The starting design is an 87-residue minibinder that lays its first β-strand alongside a strand of its target, an adhesin from Bacillales (possibly a single domain of it).

Target sequence: MTITDEAREFIEKMMKEAGVSTLRIGYAGAGCCGPSYQLSLEKPQENDAVSLVNEVEVAVDPQVADQVSGLTLGYIQDEQGAGLTMSGGSSCC

Starting design: SNEEFDVYIAVISPKRIQVNFLVKDGKGEEYRMIIPLADLESKKEMIKLFKKRARRFLKKLKKKGFSEKFLEKVFNEGLRKFLNVIN

In silico complex, binder last:
């Protein structure tokens, strides 16, 4: 998993506002092509794989680790909206 | 499959939720929509705004040639994931 500098800056700002220092990538149920994931600012769960990615502490639920391992977490701000993005993967359906 | 999509939720704080759509056509062209749902008074208002914004995005994709069956899958998956987060 890769995190851009832009995404790191946004995440750090939101962590300070929320009083949390971990980005969690959680299991969000079964999807069309396998397990779904979601992003949240919360402490790690007991079985999470915790690592430091571009100075961001990331906790990944083992159930989605394979799906997110090759993804890039980015940040964009445009007329369609502003927020975190995930790129580099694909899903079927 | 030629057509692909992904939908994911980012819960940035209790009051800052983001729904992301990424849709690819068979040529690899990407269409992205980010729906920020922040500072809304109720779950009902968040659901209403999500549906409005998602349907607008999917209308644009229908004009790009995506089938209605495919776009219904995208919408339903987005709604399902969003409801799981707020309920």
């Amino acid at each position: 998993m890769t995190i851009t500098d832009e995404a790191r800056e946004f995440i750090e700002k939101m962590m300070k506002e929320a009083g949390v220092s971990t980005l969690r990538i959680g299991y969000a149920g079964a999807g069309c092509c396998g397990p779904s994931y979601q992003l949240s600012l919360e402490k790690p769960q007991e079985n999470d794989a915790v690592s430091l990615v571009n100075e961001v502490e990331v906790a990944v639920d083992p159930q989605v680790a394979d799906q997110v391992s090759g993804l890039t977490l980015g940040y964009i701000q445009d007329e369609q909206g502003a927020g975190l993005t995930m790129s580099g993967g694909s899903s079927c359906c | 499959s030629n057509e692909e999509f992904d939908v994911y939720i980012a819960v940035i704080s209790p009051k800052r939720i983001q729904v992301n759509f990424l849709v690819k056509d068979g040529k690899g062209e990407e269409y992205r929509m980010i729906i920020p749902l922040a500072d809304l008074e109720s779950k009902k208002e968040m659901i209403k705004l999500f549906k409005k914004r998602a349907r607008r995005f999917l209308k644009k994709l229908k004009k790009k040639g995506f089938s209605e069956k495919f776009l219904e899958k995208v919408f339903n998956e987005g709604l399902r994931k969003f409801l799981n987060v707020i309920n």

Binder Ile9 and Val11 pair with the target backbone along Leu39 and Leu41. From the second strand, binder Gln18 and Asn20 hydrogen-bond to the backbone of target Leu84, while the third strand and second helix add further contacts. All structures and effects on binding here are computed by a predictive model, not measured.

## Variant 1: positions 11 and 18

Val11→Trp + Gln18→Phe replaces a strand-pairing valine that rests on target Ser40 and a glutamine that meets target Gly83 and Leu84. The pair is predicted to destabilize the complex. The variant cannot be placed reliably on the target. Excess bulk or the loss of glutamine's hydrogen bond could be responsible.

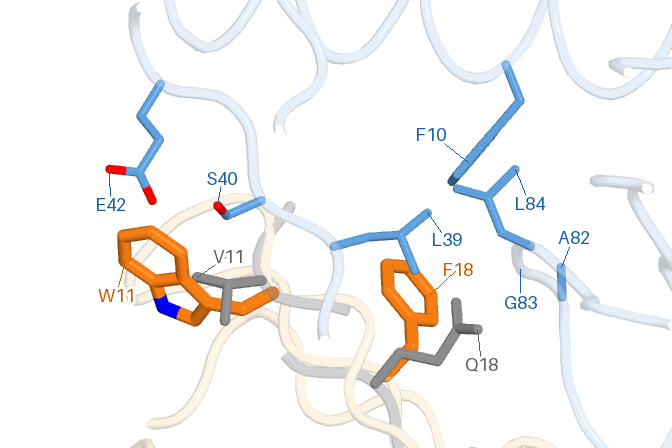
Val11→Trp + Gln18→Phe near target Leu39, Ser40, Gly83 and Leu84, with old side chains gray, new ones orange and target residues blue. Dashes in these pictures mark polar contacts in a single prediction; some don't hold up in repeat predictions, and the text doesn't count them.

## Variant 2: position 34

Ile34→Phe enlarges a third-strand residue that only skims the target around Ile76 and Gly81. Predicted affinity holds steady. The ring settles against target Ile76, Asp78, Gly81 and Ala82, but binder Arg80 loses its hydrogen bond to the backbone of target Ala30, so gain and loss may cancel.

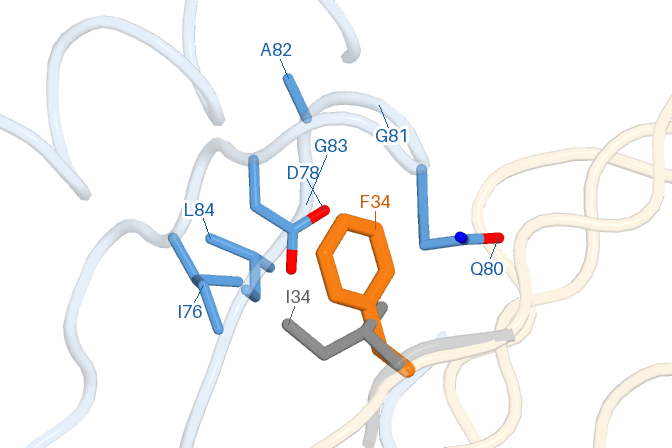
Ile34→Phe beside target Ile76, Asp78, Gly81 and Ala82.

## Variant 3: position 53

Arg53→Thr alters a first-helix residue with no lasting target contact. The swap is computed to be neutral. Threonine also stays clear of the target, which probably explains the indifference despite small shifts elsewhere.

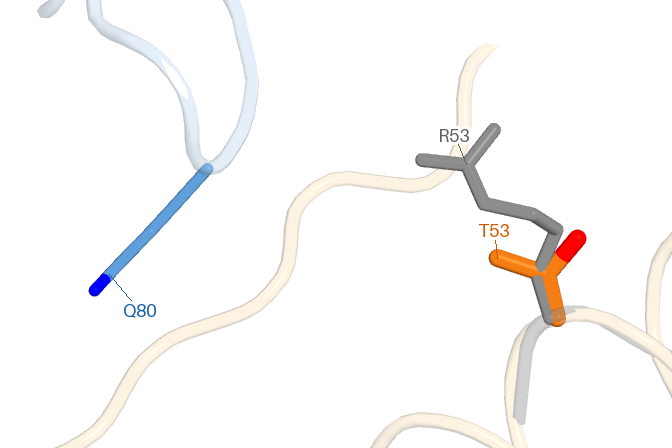
Arg53→Thr, shown with target Gln80.

## Variant 4: position 10

Ala10→Phe puts a ring on the first strand where a methyl group touches target Leu39. Predicted affinity rises, and this variant becomes the running best. The phenylalanine reaches target Leu39, Leu41 and Leu84, apparently filling hydrophobic space that alanine leaves empty. Elsewhere, binder Arg16 gains a salt bridge to target Glu17, and binder Lys81 loses a hydrogen bond to target Ser36.

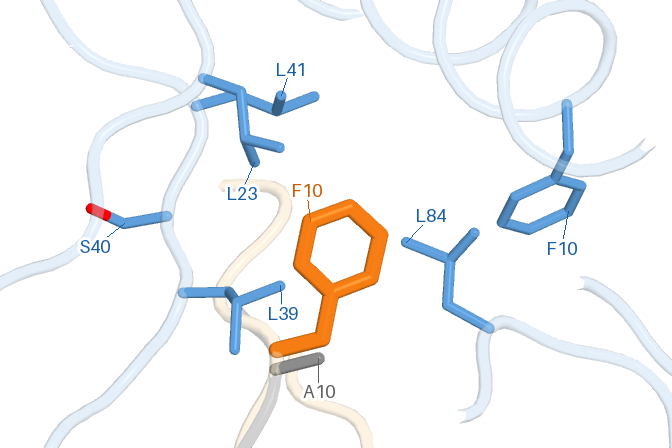
Ala10→Phe among target Leu23, Leu39, Leu41 and Leu84.

## Variant 5: position 22

Leu22→Phe changes a second-strand residue that has no persistent partner on the target. The predicted stability of the complex is essentially unchanged. The ring finds no partner either, suggesting that added hydrophobic surface is of little use unless it meets the target.

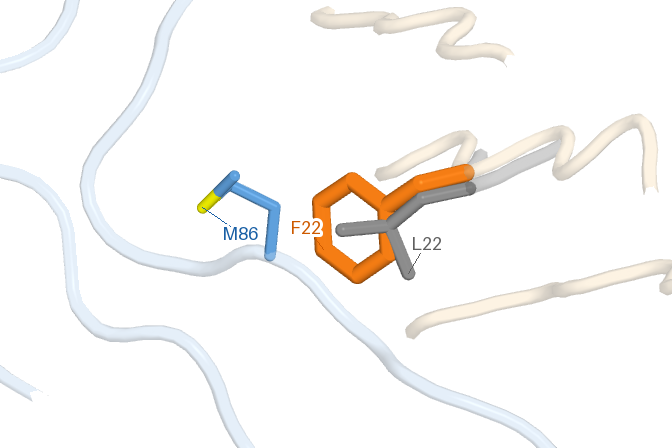
Leu22→Phe, shown with target Met86.

## Variant 6: positions 12 and 80

In Ile12→Trp + Arg80→Ile, the old isoleucine lies against target Met14, and the arginine grazes target Ala30, Gly31 and Ser36. Together the swaps leave predicted affinity about level. Tryptophan spreads over target Phe10, Met14, Leu41 and Leu84, while binder Ile80 makes no stable contact. Either the wider coverage brings little, or the second swap offsets it.

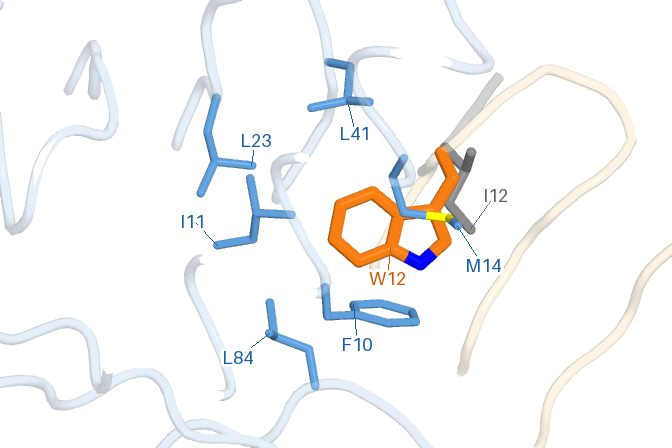
Ile12→Trp among target Phe10, Met14, Leu41 and Leu84.

## Variant 7: position 12

Ile12→Phe changes only the isoleucine that leans on target Met14. The swap is predicted to stabilize the complex and joins Ala10→Phe in the running best. The new ring contacts target Phe10, Met14, Leu41 and Leu84, and the binder's own Phe10 now reaches target Leu73. A phenyl group seems well matched to this nonpolar patch between the target's helix and strands.

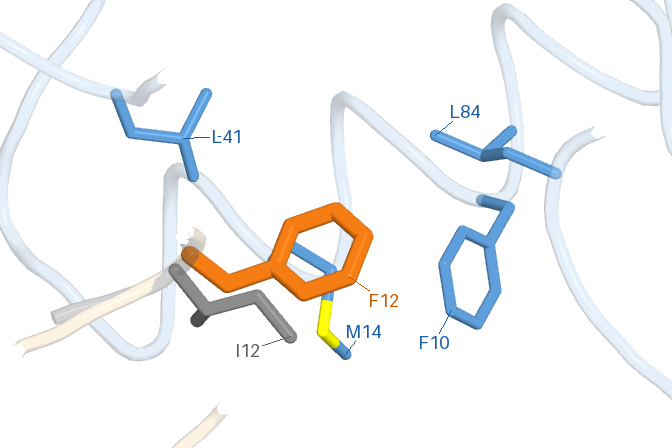
Ile12→Phe with target Phe10, Met14, Leu41 and Leu84.

## Variant 8: position 10

Phe10→Ile removes the binder ring that sits among target Leu39, Leu73 and Leu84. The computed effect is neutral, and phenylalanine stays. Isoleucine keeps the Leu39 and Leu84 contacts, so the site appears to need hydrophobic bulk more than aromaticity.

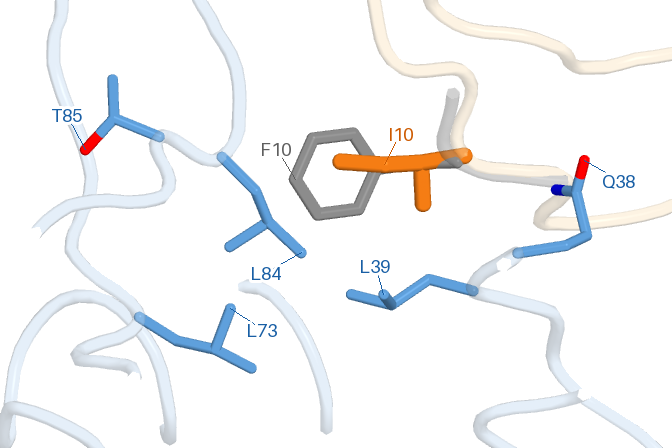
Phe10→Ile near target Leu39, Leu73 and Leu84.

## Variant 9: positions 10 and 32

Phe10→Trp + Arg32→Gln enlarges the ring in that leucine cluster and replaces an arginine salt-bridged to target Asp78. Predicted affinity falls. Tryptophan additionally reaches target Leu23 and Met86. Glutamine touches target Thr85 and hydrogen-bonds to the Met86 backbone, while binder Tyr8 loses its own bond there. Crowding or the missing salt bridge may outweigh the new contacts.

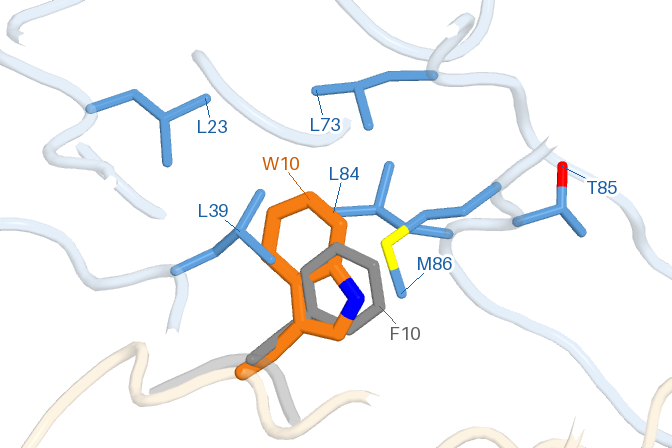
Phe10→Trp among target Leu23, Leu39, Leu73, Leu84 and Met86.

## Variant 10: position 12

Phe12→Leu trims the side chain spanning target Phe10, Met14, Leu41 and Leu84. This is computed to be unfavorable. Leucine loses target Leu84 while keeping the rest, so it probably fills the patch less completely in this design.

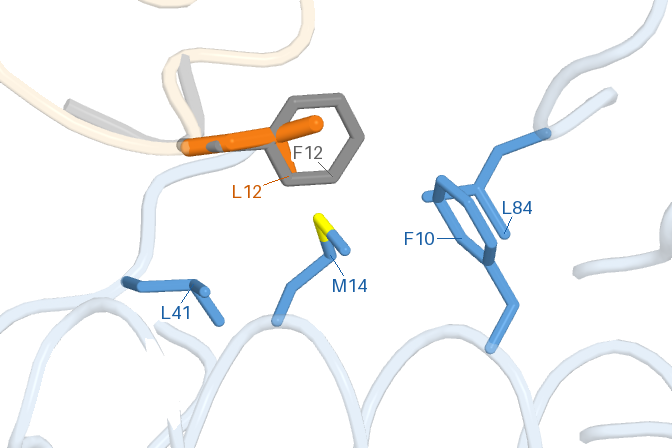
Phe12→Leu beside target Phe10, Met14, Leu41 and Leu84.

## Variant 11: positions 5 and 80

Phe5→Ser + Arg80→Tyr replaces a ring resting on target Cys93 and an arginine that brushes target Ala30. The combination is predicted to destabilize the complex. Serine hardly reaches Cys93, tyrosine finds no regular partner, and the salt bridge from binder Arg32 to target Asp78 disappears. Lost nonpolar contact at the target's tail is plausible as a cause, though neither swap is tested alone.

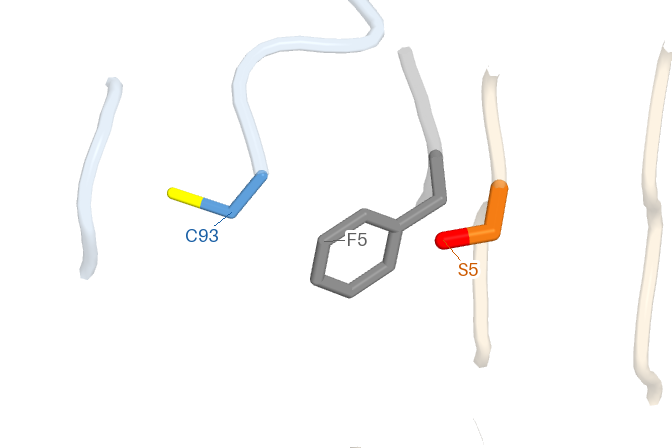
Phe5→Ser next to target Cys93.

## Variant 12: positions 10 and 85

Phe10→Arg + Val85→Tyr changes the binder ring among target Leu39, Leu73 and Leu84, plus a second-helix valine at the fringe of target Gln38. Predicted affinity falls sharply. No trustworthy arrangement of the complex emerges. Burying a charge among leucines is the likeliest cost, although the tyrosine may contribute.

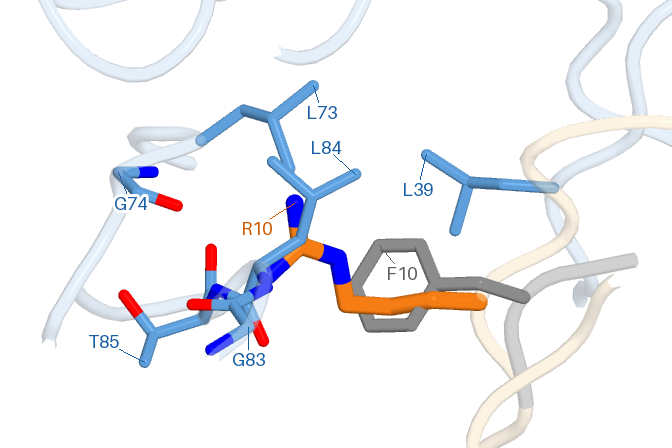
Phe10→Arg, laid onto the earlier design's pose, near target Leu39, Leu73 and Leu84.

## Variant 13: positions 2 and 6

Asn2→Leu + Asp6→Glu alters a loop residue with no settled target contact and an aspartate that skims target Ser91. Predicted affinity scarcely moves. Leucine remains unengaged, and the longer glutamate rests against Ser91, a loop contact that may be too peripheral to matter much.

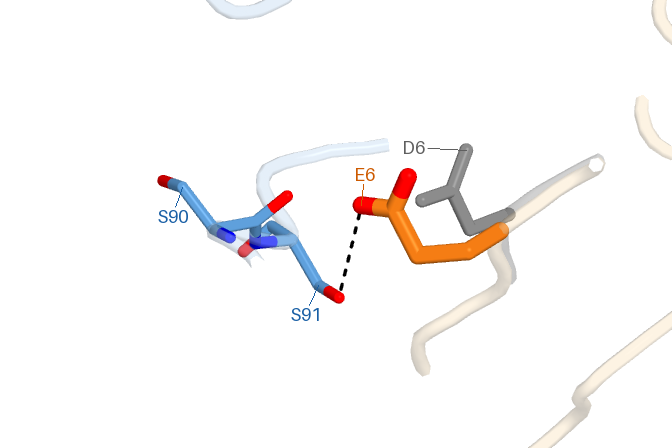
Asp6→Glu beside target Ser90 and Ser91.

## Variant 14: positions 4 and 38

Glu4→Lys + Ala38→Phe reverses the charge of a residue hydrogen-bonded to target Ser91 and enlarges a third-strand alanine outside the interface. The pair is computed to be favorable, and both swaps enter the running best. Lysine only brushes target Cys92, as phenylalanine does target Met14. Binder Tyr8 gains contact with target Tyr37 but loses its hydrogen bond to Met86. These contacts do not explain the gain.

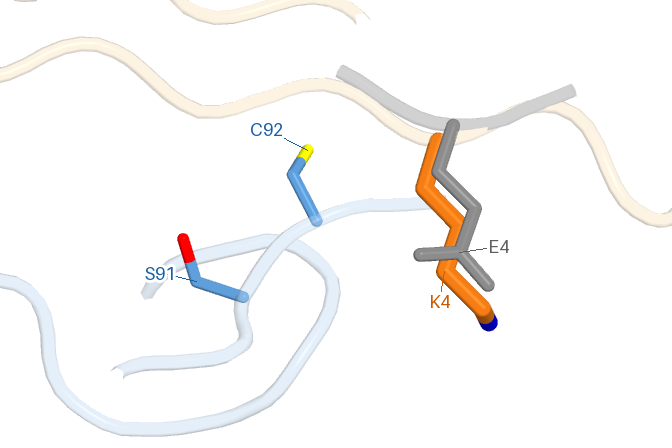
Glu4→Lys near target Ser91 and Cys92.

## Variant 15: positions 8 and 85

Tyr8→Trp + Val85→Ala widens the ring lying on target Tyr37 and Met86 and shrinks the valine bordering target Gln38. Predicted affinity rises, and both swaps are carried forward. Tryptophan keeps the same partners, while binder Ile9 and Val11 now meet target Gln38 and binder Lys24 meets target Ser91. The strands may be seating more closely, though neither swap can be credited alone.

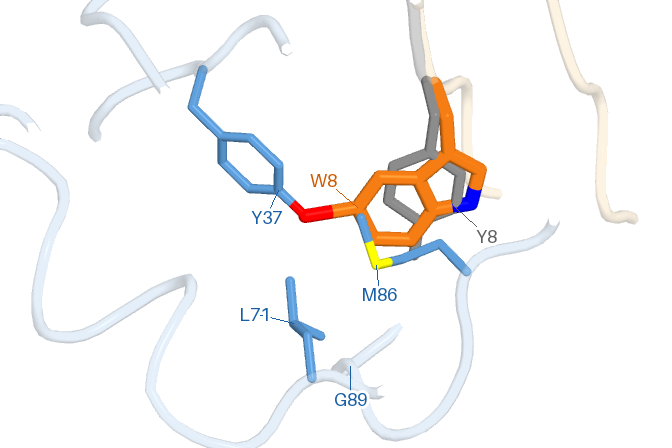
Tyr8→Trp among target Tyr37, Leu71, Met86 and Gly89.

## Variant 16: positions 10 and 70

Phe10→Trp + Phe70→Tyr changes the binder ring in the leucine cluster and a second-helix ring that grazes target Cys93. The swaps are predicted to destabilize the complex severely. Tryptophan again extends to target Leu23 and Met86, and tyrosine lies against Cys93, but binder Ile9 and Lys24 lose their holds on target Gln38 and Ser91. Both variants bearing Trp10 fare poorly, hinting that the indole is too large here, although each carries a second swap.

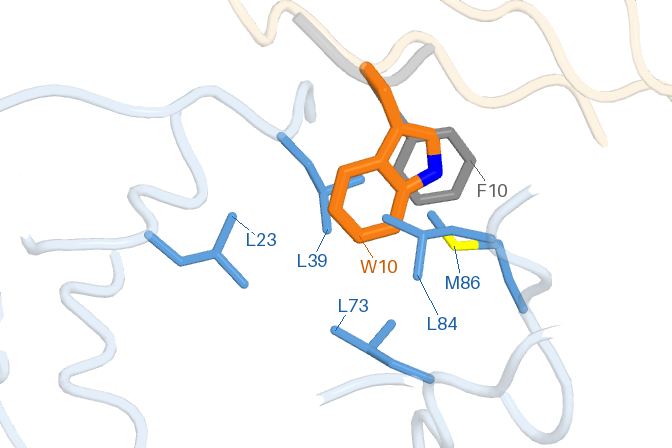
Phe10→Trp with target Leu23, Leu39, Leu73, Leu84 and Met86.

## Variant 17: positions 16 and 20

Arg16→Ile + Asn20→Asp replaces the salt-bridge partner of target Glu17 and an amide bonded to the backbone of target Leu84. The result is computed to be unfavorable. Isoleucine only skirts target Met14 and Glu17, and aspartate bonds to the backbone of target Met86 instead. The cost may lie in the lost ion pair or in giving up asparagine's hydrogen-bond donor.

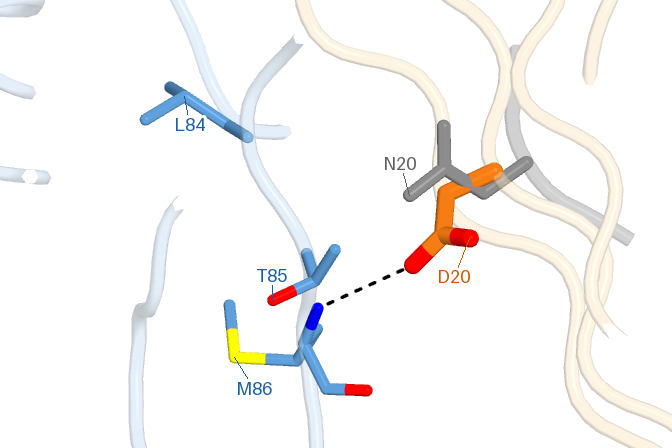
Asn20→Asp alongside target Leu84, Thr85 and Met86.

## Variant 18: position 11

Val11→Asp puts a charge on the strand-pairing residue whose side chain touches target Gln38 and Ser40. Predicted affinity falls. The backbone bonds to target Leu39 and Leu41 survive, as does the Ser40 contact, but Gln38 is lost. Aspartate is a poor strand former and costly to desolvate, and both traits probably count against it.

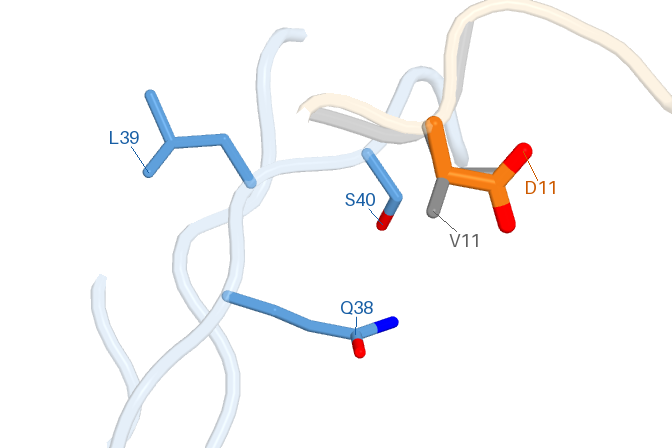
Val11→Asp opposite target Gln38, Leu39 and Ser40.

## Variant 19: positions 8 and 12

Trp8→Phe + Phe12→Leu shrinks the residue on target Tyr37 and Met86 and the one spanning target Phe10, Met14, Leu41 and Leu84. The complex is predicted to be about as stable as before, and the running best stands. Binder Phe8 keeps the same partners, while Leu12 again gives up target Leu84. The contacts do not show why leucine is tolerated here, so its earlier cost may depend on the surrounding sequence.

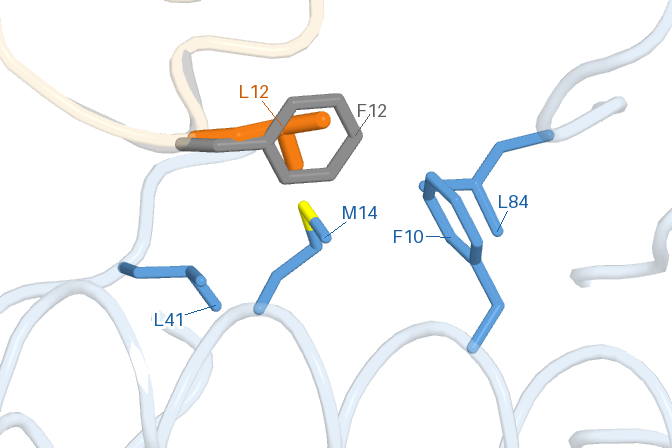
Phe12→Leu near target Phe10, Met14, Leu41 and Leu84.

## The final design

The overall best is variant 15, which differs from the start by Glu4→Lys + Tyr8→Trp + Ala10→Phe + Ile12→Phe + Ala38→Phe + Val85→Ala. It is computed to be far more favorable than the starting design, and its interface is predicted with confidence.

Final sequence: SNEKFDVWIFVFSPKRIQVNFLVKDGKGEEYRMIIPLFDLESKKEMIKLFKKRARRFLKKLKKKGFSEKFLEKVFNEGLRKFLNAIN

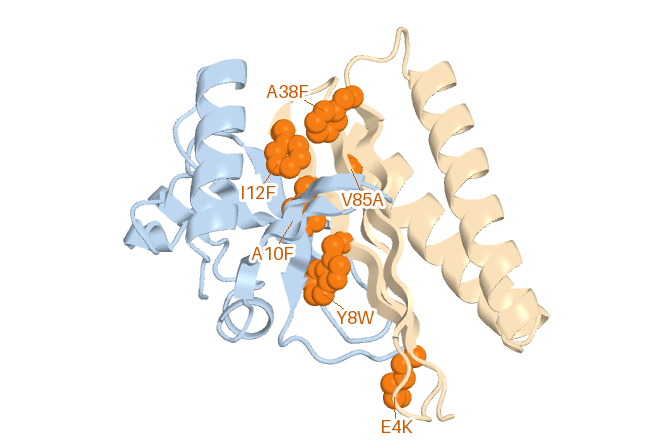
The whole final complex, with the target pale blue, the binder pale orange and side chains that differ from the start as orange spheres.

## What this target wants

The predictions favor a binder strand that pairs with the target backbone at Leu39 and Leu41 and carries well-sized hydrophobic side chains. Binder position 10 suits phenylalanine or isoleucine in the target's leucine cluster. Position 12 is best supported as phenylalanine, reaching from target Phe10 and Met14 to Leu41 and Leu84. An aromatic ring at position 8 covers target Tyr37 and Met86, and valine suits position 11.

Around this core, the predictions favor keeping binder Gln18 and Asn20 on the backbone of target Leu84, binder Arg16 and Arg32 paired with target Glu17 and Asp78, and binder Phe5 on target Cys93, though that evidence comes from paired swaps.

They disfavor aspartate at binder position 11 and, less certainly, arginine or tryptophan at position 10. Extra contacts alone do not ensure higher predicted affinity. Side chains appear to help most when they fill the nonpolar patch and leave the neighboring strand contacts intact.